# Tuning a minibinder against a phage protein

The starting design is a 63-residue minibinder that rests on its target, a phage protein, through its first helix, a loop and its third helix. Every structure and outcome here is a computed view of the interface, and none comes from a laboratory.

Target sequence: MAREIKSFNMFGVHYTSRQFSAVDGLSMMSEIQSVPPEELLKGTDVLAHPEDHPEGIWLPLTAANINLYVVDRAKVIAPVQVLALLSEVVTDWNFGFLKDWTGVKIPSRFVEDIKSVKTAHSPSVVASLVANGSASMRELEEYYSTQDAFKMIDIMTAKSVNEALASEASHNRIKKG

Starting design: MSKEELLIKEVFQMFKNEGYDEKDIEEFLEEYKKNNPEMEPYDYDAIIEEGEKFLKKKKKKRN

Predicted starting complex, target first:
Amino acid sequence: MAREIKSFNMFGVHYTSRQFSAVDGLSMMSEIQSVPPEELLKGTDVLAHPEDHPEGIWLPLTAANINLYVVDRAKVIAPVQVLALLSEVVTDWNFGFLKDWTGVKIPSRFVEDIKSVKTAHSPSVVASLVANGSASMRELEEYYSTQDAFKMIDIMTAKSVNEALASEASHNRIKKG
Amino acid sequence: MSKEELLIKEVFQMFKNEGYDEKDIEEFLEEYKKNNPEMEPYDYDAIIEEGEKFLKKKKKKRN
Repeated sequence: MAREIKSFNMFGVHYTSRQFSAVDGLSMMSEIQSVPPEELLKGTDVLAHPEDHPEGIWLPLTAANINLYVVDRAKVIAPVQVLALLSEVVTDWNFGFLKDWTGVKIPSRFVEDIKSVKTAHSPSVVASLVANGSASMRELEEYYSTQDAFKMIDIMTAKSVNEALASEASHNRIKKG
Repeated sequence: MSKEELLIKEVFQMFKNEGYDEKDIEEFLEEYKKNNPEMEPYDYDAIIEEGEKFLKKKKKKRN
């Protein structure tokens, strides 16, 4: 478990992108369409060739560097289209795991007691992970990815379901009523 | 325009600028699309490498 880095060439320009921290990714998920490009791309660097660095220099994608360097090297595709596609690649890199994510199933009779913990796309999920002892706040801010946080939520949920099943089984053996 | 259409447009123009025959480029791109239905913008280097192999082979056959 750790925030991974992806390297890729898109329309002749090289990028690296580090997965968001769990805190950042969970914060973005509900409002991803409202996230400005420089926030979405804050973990993404571009290999640029300014006049003073013809050999290349890795630059962060600030708003200024987006305007200068997020381009099609061949000038066939408009910069706005390149930025849209880069944003899609980074979004899929960080949140694409959700396409096949089913999560731990909670029997309906336990849902009220277990679902009092908010979903993974809520800031209170971070609080739940910290309170449960699954991770520290610093680890969720700096080390773990959003996908790692989803795995920890599943482990925590499975433990709660197993405890509920065990308690139910014990009560059934002692007394029904 | 889809990400696939943009990628195809980019590659077509790149090879056209290098002087390859447009029908040969179209043939390559049609074959590549059939074999790679889920193209991504980051597949750029692989597409260029495959296209160069294909187009150079076609050019040799014309001689």

On the binder's first helix, Leu6 lies against target Ile77, Gln81 and Leu85, while Lys9 and Gln13 meet target Val76. Binder Glu10 touches target Phe11, close to the like charge of target Asp72. In the binder's loop, Pro41 contacts target Met10 and Leu85, and Tyr42 contacts target Phe8 and Val89. On its third helix, Tyr44 covers target Phe11 and Gly12, and Asp45 hydrogen-bonds to target Asn9.

Substitutions are always in the binder, and each trial is built on and compared with the best design so far.

## Trial 1: p.Lys9Tyr

Problem: What does p.Lys9Tyr do on the first helix?

Solution: It is predicted to diminish binding. Binder Lys9 lies against target Val76, whereas the tyrosine variant has no reliable placement on the target. A flexible chain may suit this target loop better than a rigid ring. Lysine stays.

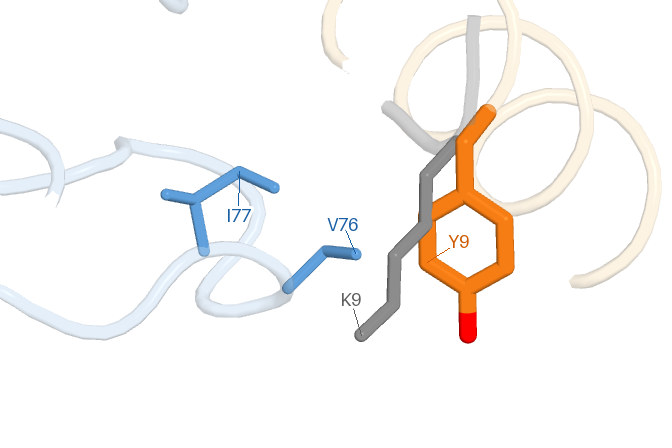
The p.Lys9Tyr site near target Val76 and Ile77, with the old side chain gray, the new one orange and target residues blue. Here and below, any dashes link polar atoms that lie close in one sampled model; the text counts only contacts that most of the models share.

## Trial 2: p.Leu7Val/p.Glu22Lys/p.Glu30Asp

Problem: How does p.Leu7Val/p.Glu22Lys/p.Glu30Asp, spread over the first two helices, fare?

Solution: The set is expected to diminish binding and is dropped. Binder Leu7 only grazes target Phe11, and neither glutamate has a lasting target contact, yet the variant cannot be docked with confidence. The contacts do not explain this.

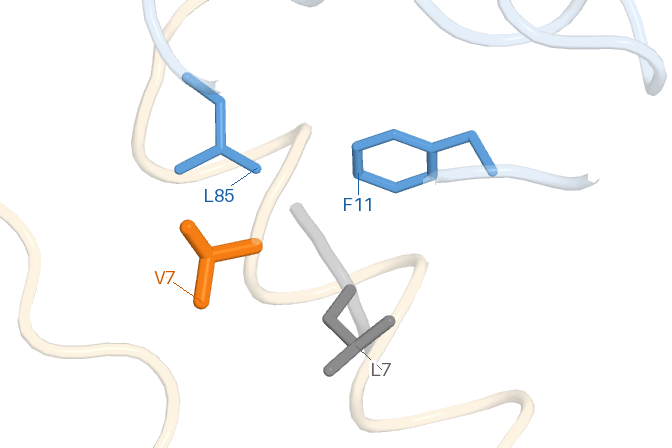
The p.Leu7Val site with target Phe11 and Leu85.

## Trial 3: p.Tyr42Trp/p.Asp45Tyr

Problem: Is there room for the larger rings of p.Tyr42Trp/p.Asp45Tyr?

Solution: Predicted binding diminishes. The original binder residues reach target Phe8, Val89 and Asn9, but the variant's position is uncertain. Added bulk could crowd the target strand, though neither change is tested alone here. Both are discarded.

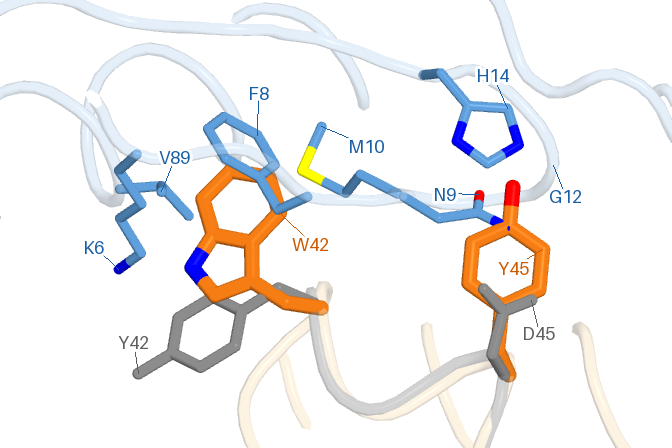
The p.Tyr42Trp/p.Asp45Tyr variant laid onto the earlier pose, near target Phe8, Asn9 and Val89.

## Trial 4: p.Leu6Ile/p.Tyr44Glu/p.Asp45Ala

Problem: What follows from p.Leu6Ile/p.Tyr44Glu/p.Asp45Ala, on the first and third helices?

Solution: These substitutions are predicted to diminish binding and are not kept. They reshape the side chain against target Ile77, remove the ring over target Phe11 and remove the group that hydrogen-bonds to target Asn9. No dependable arrangement emerges, and any of the three could be responsible.

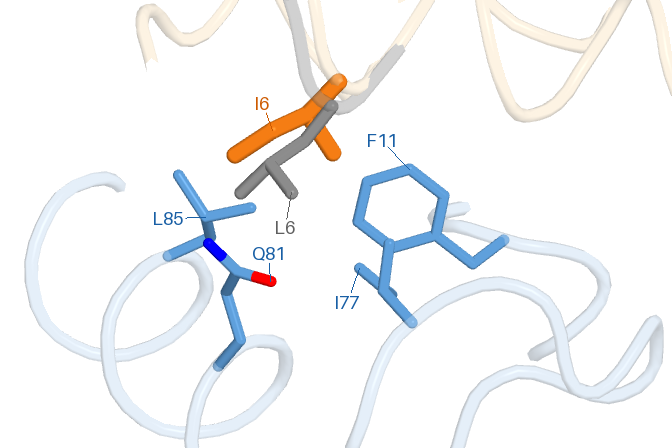
The p.Leu6Ile site with target Ile77, Gln81 and Leu85.

## Trial 5: p.Gln13Asn/p.Tyr42His/p.Tyr44Phe

Problem: Does the fairly conservative p.Gln13Asn/p.Tyr42His/p.Tyr44Phe make a difference?

Solution: Yes, it is predicted to diminish binding. The side chains facing target Val76, Phe8 and Phe11 each become a little smaller, and the binder no longer settles convincingly. Small losses of fit may add up. The starting design stands.

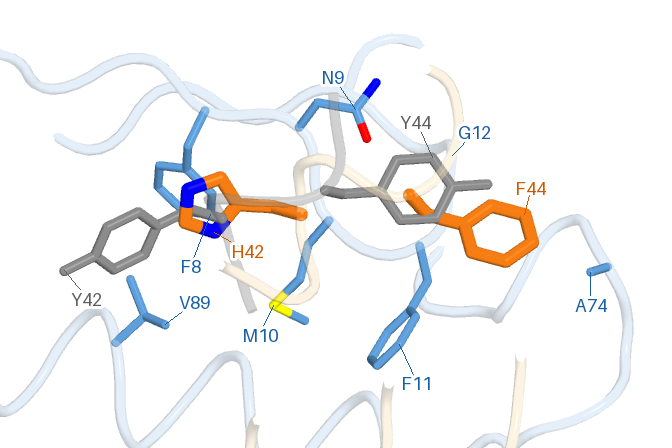
The p.Tyr42His/p.Tyr44Phe sites with target Phe8, Phe11, Gly12 and Val89.

## Trial 6: p.Glu10Phe

Problem: What happens when p.Glu10Phe trades an acid for an aromatic ring on the first helix?

Solution: Binding is expected to diminish. Binder Glu10 touches target Phe11 near target Asp72, and although phenylalanine removes the like charge, its variant has no trustworthy pose. A wholly nonpolar ring may be a poor neighbor for the aspartate. The change is dropped.

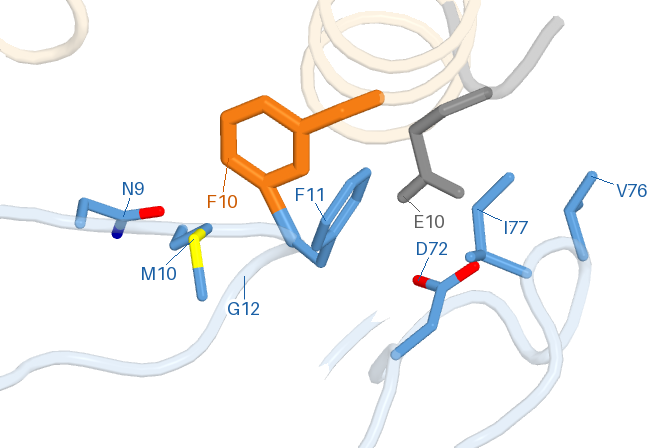
The p.Glu10Phe site with target Phe11 and Asp72.

## Trial 7: p.Lys3Ile/p.Glu10Lys

Problem: How does the first helix respond to p.Lys3Ile/p.Glu10Lys?

Solution: The pair is predicted to diminish binding. Binder Lys3, which brushes target Leu85 and Glu88, loses its charge, while position 10 turns positive near target Asp72. The resulting complex is too uncertain to read, and neither change is kept.

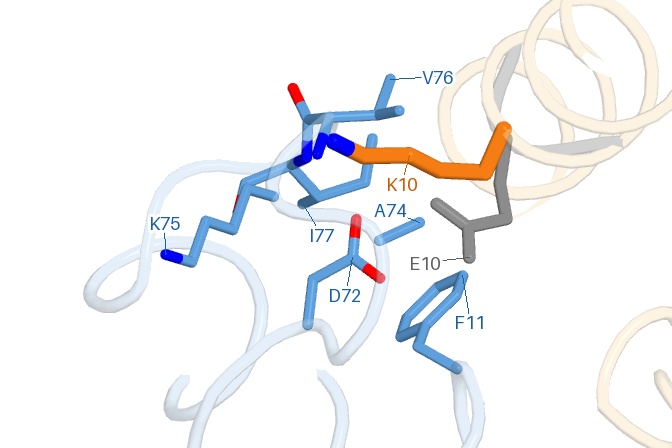
The p.Glu10Lys site, with the variant laid onto the earlier pose, near target Phe11 and Asp72.

## Trial 8: p.Glu10Lys

Problem: What does p.Glu10Lys do by itself?

Solution: Alone, it also diminishes predicted binding. Lysine could in principle pair with target Asp72, but no credible pose appears. Opposite charge is apparently not enough, perhaps because a long, mobile chain fits poorly beside target Phe11. Binder Glu10 remains.

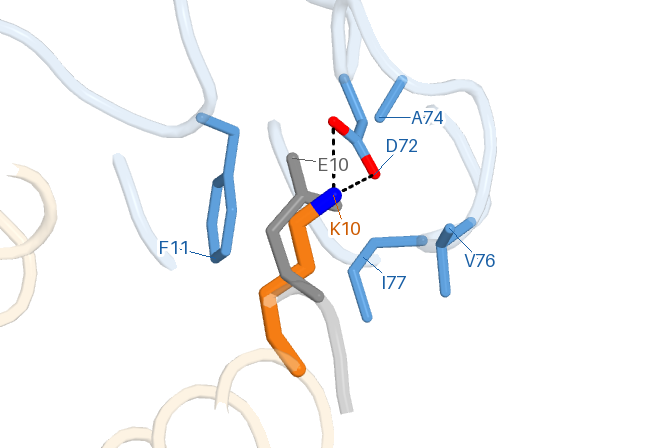
The p.Glu10Lys site with target Phe11, Asp72 and Ile77.

## Trial 9: p.Lys59Arg

Problem: Does p.Lys59Arg, late in the third helix, matter?

Solution: Predicted binding is about the same. Binder Lys59 has no steady contact with the target and arginine preserves its charge, which may be why little changes. The variant's placement is uncertain, and it is not adopted.

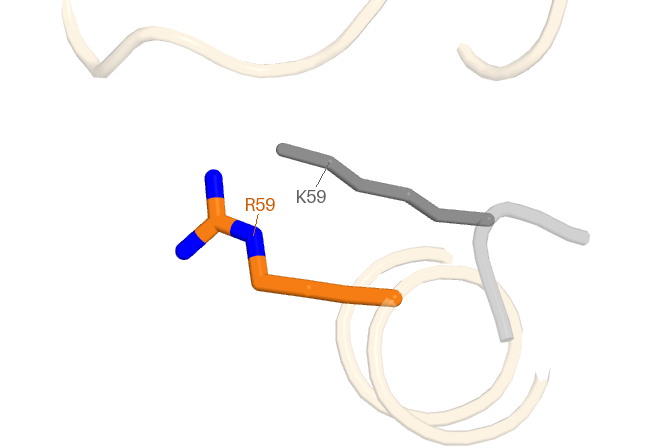
The p.Lys59Arg site, with no target residue close enough to draw.

## Trial 10: p.Tyr44Ala

Problem: What comes of trimming a third-helix side chain with p.Tyr44Ala?

Solution: The substitution is predicted to diminish binding. Binder Tyr44 covers target Phe11 and Gly12, and with alanine there is no secure docking. A methyl group probably offers this loop too little, in either surface or polar groups. Tyrosine is retained.

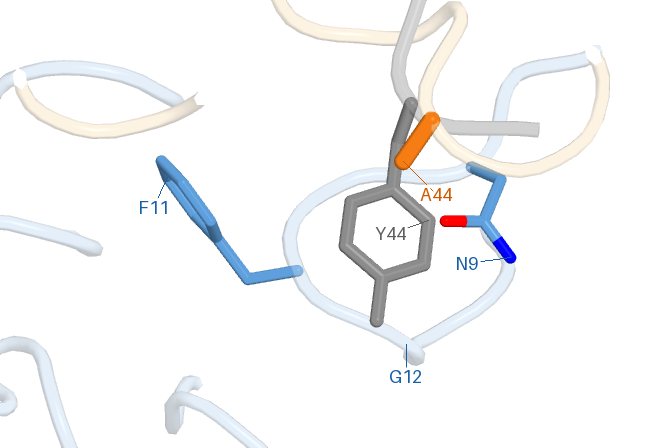
The p.Tyr44Ala site with target Asn9, Phe11 and Gly12.

## Trial 11: p.Glu10His

Problem: How does an imidazole ring fare in p.Glu10His?

Solution: It is predicted to boost binding, giving a new best design so far. Binder His10 keeps the contact with target Phe11 and replaces the like-charge encounter with a hydrogen bond to target Asp72. Elsewhere, binder Lys3 gains a salt bridge to target Glu88 and contact with target Leu85, and binder Leu6 reaches target Phe11.

Histidine seems to meet two needs at once. Phenylalanine has a ring but no hydrogen-bond donor, and lysine has a donor but no ring.

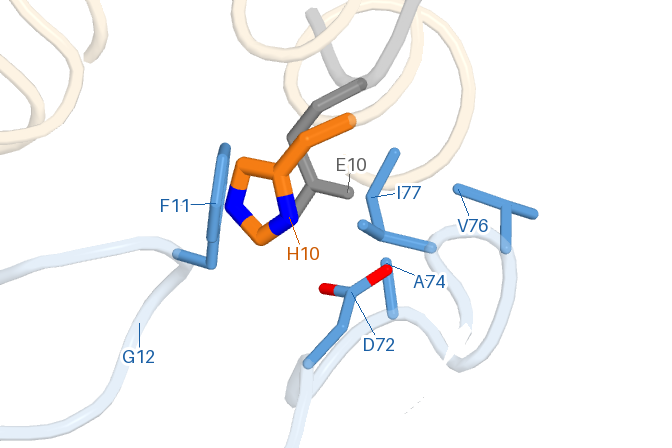
The p.Glu10His site with target Phe11 and Asp72.

## Trial 12: p.Pro41Ala/p.Tyr42Phe

Problem: What does p.Pro41Ala/p.Tyr42Phe do in the loop?

Solution: It leaves expected binding essentially unchanged. Binder Ala41 loses proline's contact with target Met10, while binder Phe42 picks up Met10, keeps target Val89 and leaves target Phe8. The nonpolar contacts appear simply to be redistributed. The pair is not carried forward.

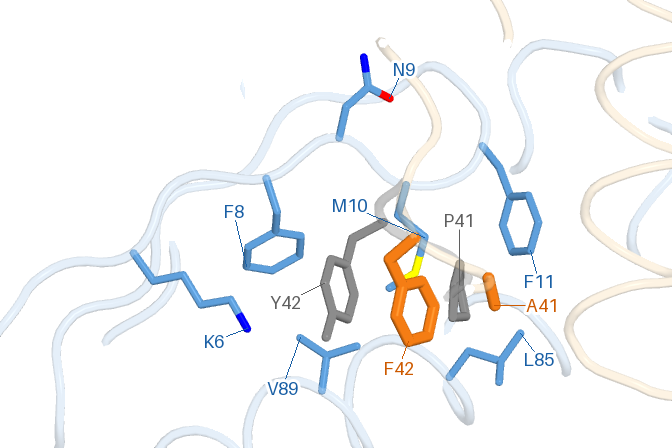
The p.Pro41Ala/p.Tyr42Phe sites with target Phe8, Met10 and Val89.

## Trial 13: p.Leu6Lys/p.Pro41Val/p.Tyr44Asp

Problem: What is the effect of p.Leu6Lys/p.Pro41Val/p.Tyr44Asp, spanning two helices and the loop?

Solution: Together they are predicted to boost binding, and all three join the best design so far. Binder Lys6 still lies along target Phe11 and Ile77, exchanging target Leu85 for Gln81. Binder Val41 gives up target Met10 and only skims Leu85, and binder Tyr42 loses target Phe8.

Where tyrosine mainly offered surface, binder Asp44 hydrogen-bonds to the backbone of target Gly12, and its own backbone bonds to that of target Asn9. A short carboxylate is a natural partner for exposed backbone amides, but the gain belongs to the whole set.

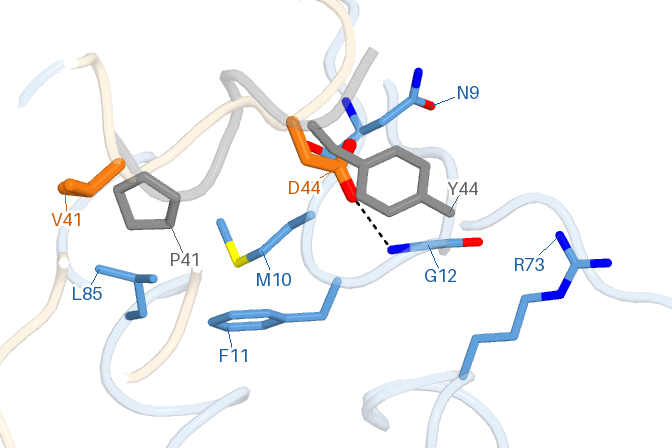
The p.Pro41Val/p.Tyr44Asp sites with target Asn9, Met10, Gly12 and Leu85.

## Trial 14: p.Asp45Tyr

Problem: What does p.Asp45Tyr do alone on the third helix?

Solution: Little changes in predicted binding. Binder Asp45 touches and hydrogen-bonds to target Asn9, whereas tyrosine scarcely reaches it. That bond therefore looks dispensable in this design. Aspartate stays.

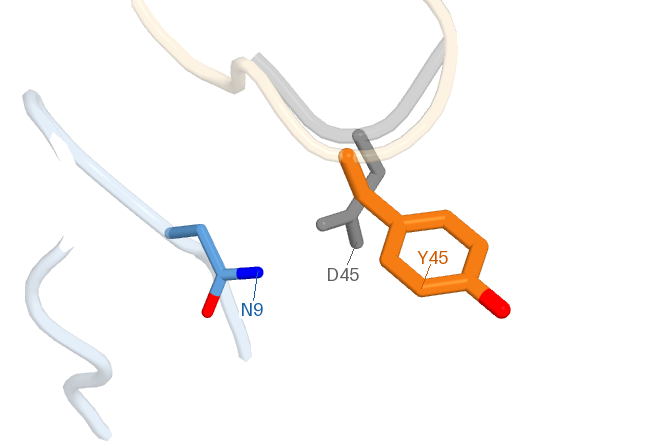
The p.Asp45Tyr site with target Asn9.

## Trial 15: p.Tyr42Thr/p.Asp45Leu

Problem: How does p.Tyr42Thr/p.Asp45Leu fare across the loop and third helix?

Solution: The pair is predicted to boost binding greatly, and the variant becomes the best design so far. Binder Thr42 touches target Phe8 as well as Val89, and binder Leu45 rests on target Asn9 without aspartate's hydrogen bond. Binder Val41 and Asp44 both gain contact with target Met10, although the backbone bond between Asp44 and target Asn9 goes.

A smaller residue at 42 may let the loop sit more snugly, and leucine removes a negative charge next to binder Asp44. Their separate contributions are unknown.

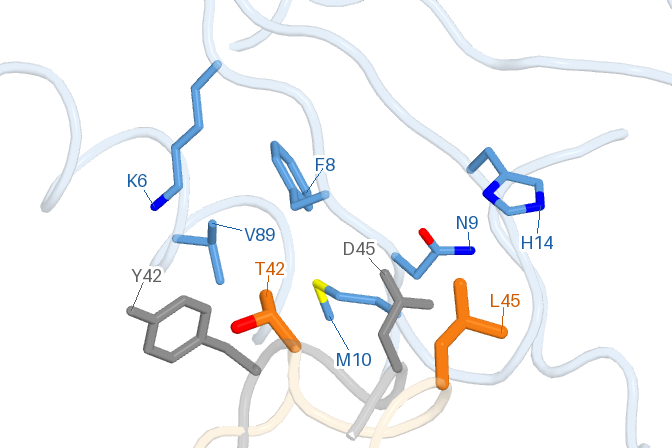
The p.Tyr42Thr/p.Asp45Leu sites with target Phe8, Asn9, Met10 and Val89.

## Trial 16: p.Lys3Leu/p.His10Asn/p.Met14Gly

Problem: What results from p.Lys3Leu/p.His10Asn/p.Met14Gly, all on the first helix?

Solution: Predicted binding diminishes sharply, and the set is dropped. It removes the charge paired with target Glu88, the ring between target Phe11 and Asp72, and the methionine against target Arg73 and Ala74. Glycine may also loosen the helix. With no believable pose, the causes cannot be separated.

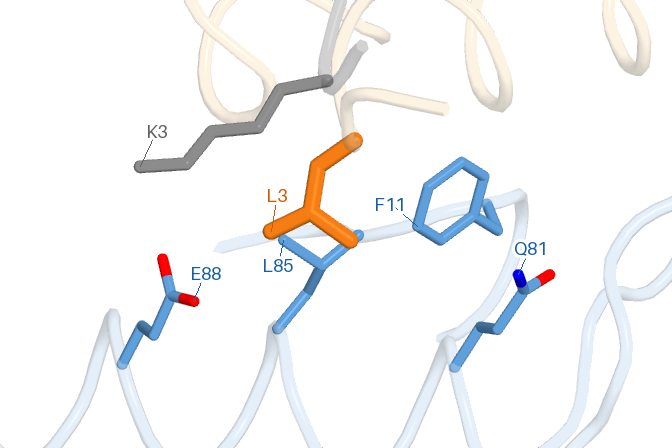
The p.Lys3Leu site, with the variant laid onto the earlier pose, near target Leu85 and Glu88.

## Trial 17: p.Lys3Tyr/p.Lys6Phe/p.Asp44Ser

Problem: What do two rings and a small hydroxyl side chain bring in p.Lys3Tyr/p.Lys6Phe/p.Asp44Ser?

Solution: They are expected to diminish binding substantially and are not kept. Binder Tyr3 replaces the salt bridge to target Glu88 with a hydrogen bond, and binder Phe6 adds contact with target Leu85. Binder Ser44 bonds to target Asn9, but aspartate's bonds to the backbone of target Phe11 and Gly12 disappear.

Elsewhere, binder Val41 reaches target Phe11, and binder Lys9 trades target Ile77 for a bond to the Val76 backbone. The new contacts seemingly cannot repay the lost charged interactions.

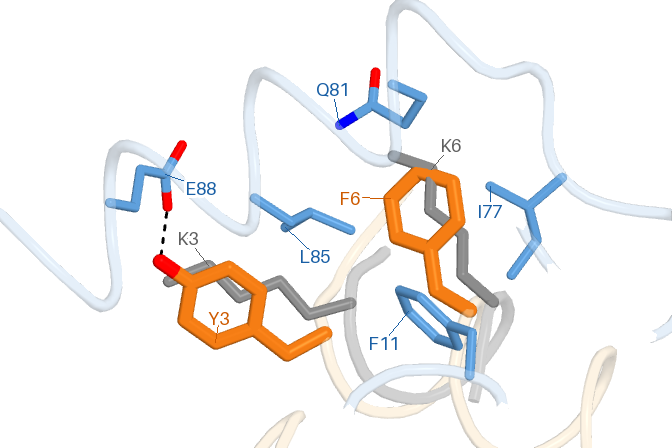
The p.Lys3Tyr/p.Lys6Phe sites with target Phe11, Ile77, Leu85 and Glu88.

## Trial 18: p.Asp44Met

Problem: What does a flexible, nonpolar chain do in p.Asp44Met?

Solution: This single change is predicted to diminish binding severely. Methionine cannot reproduce aspartate's hydrogen bonds to the backbone of target Phe11 and Gly12, and the variant finds no firm placement. This suggests that short polar anchoring matters here, so binder Asp44 stays.

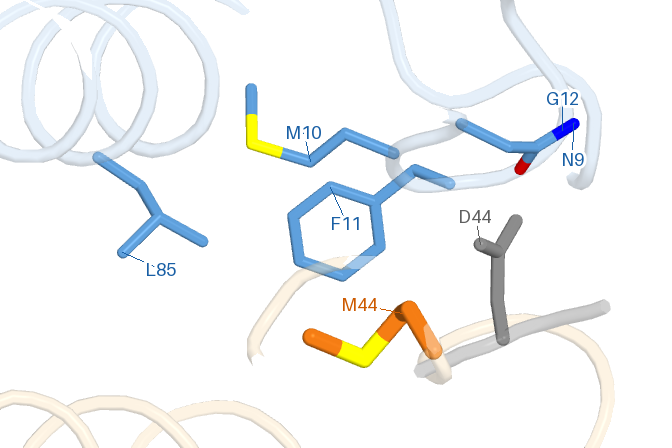
The p.Asp44Met site with target Asn9, Met10, Phe11 and Gly12.

## Trial 19: p.Lys6Val/p.Met14Trp/p.Val41Phe

Problem: How does p.Lys6Val/p.Met14Trp/p.Val41Phe fare on the first helix and loop?

Solution: The combination is predicted to diminish binding by a wide margin and is set aside. Binder Val6 keeps target Phe11 and Ile77 but loses Gln81. Binder Trp14 contacts target Gly12 in place of Arg73 and Ala74, while binder Phe41 adds target Val89. Lost reach along the first helix may outweigh the loop's extra contact, though no change is isolated.

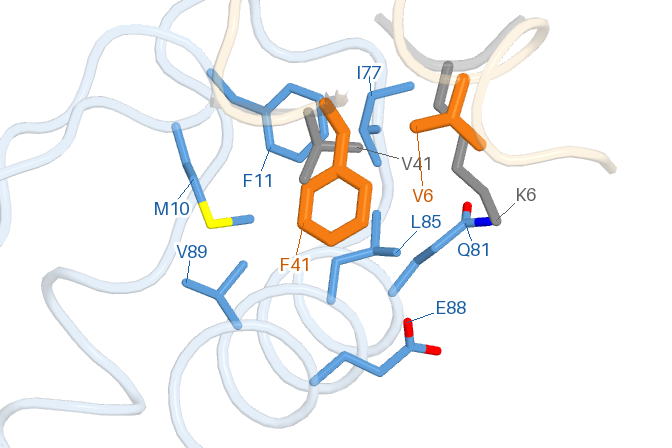
The p.Lys6Val/p.Val41Phe sites with target Phe11, Ile77, Gln81 and Val89.

## The resulting design

The overall best comes from trial 15 and carries p.Leu6Lys/p.Glu10His/p.Pro41Val/p.Tyr42Thr/p.Tyr44Asp/p.Asp45Leu. It is predicted to bind far better than the starting design, with a confidently modelled interface.

Final design: MSKEEKLIKHVFQMFKNEGYDEKDIEEFLEEYKKNNPEMEVTDDLAIIEEGEKFLKKKKKKRN

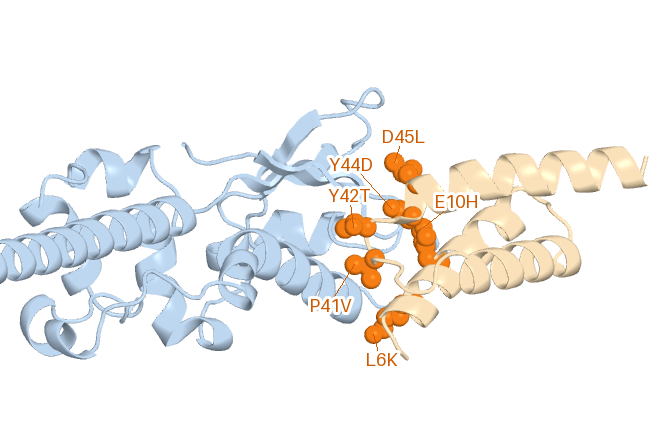
The whole final complex, with the target pale blue, the binder pale orange and the side chains that differ from the start as orange spheres.

## What this target wants from a binder

On the binder's first helix, the predictions favor histidine at 10, touching target Phe11 and hydrogen-bonding to target Asp72. They also favor keeping Lys3 opposite target Glu88, a long chain such as Lys6 across target Phe11, Ile77 and Gln81, and Lys9, Gln13 and Met14 along the target loop from Arg73 to Ile77.

In the binder's loop and third helix, they favor aspartate at 44, bonded to the backbone of target Phe11 and Gly12. Around it, modest side chains cover the target's strand and neighboring helix: Val41 on Met10 and Leu85, Thr42 on Phe8 and Val89, and Leu45 on Asn9. These three, like Lys6, are supported only in combination.

The clearest binder residues to avoid are tyrosine at 9, phenylalanine or lysine at 10, and alanine or methionine at 44. Sets that add bulky rings while giving up existing contacts also fare poorly in the predictions, which favor well-placed polar groups surrounded by compact nonpolar contacts.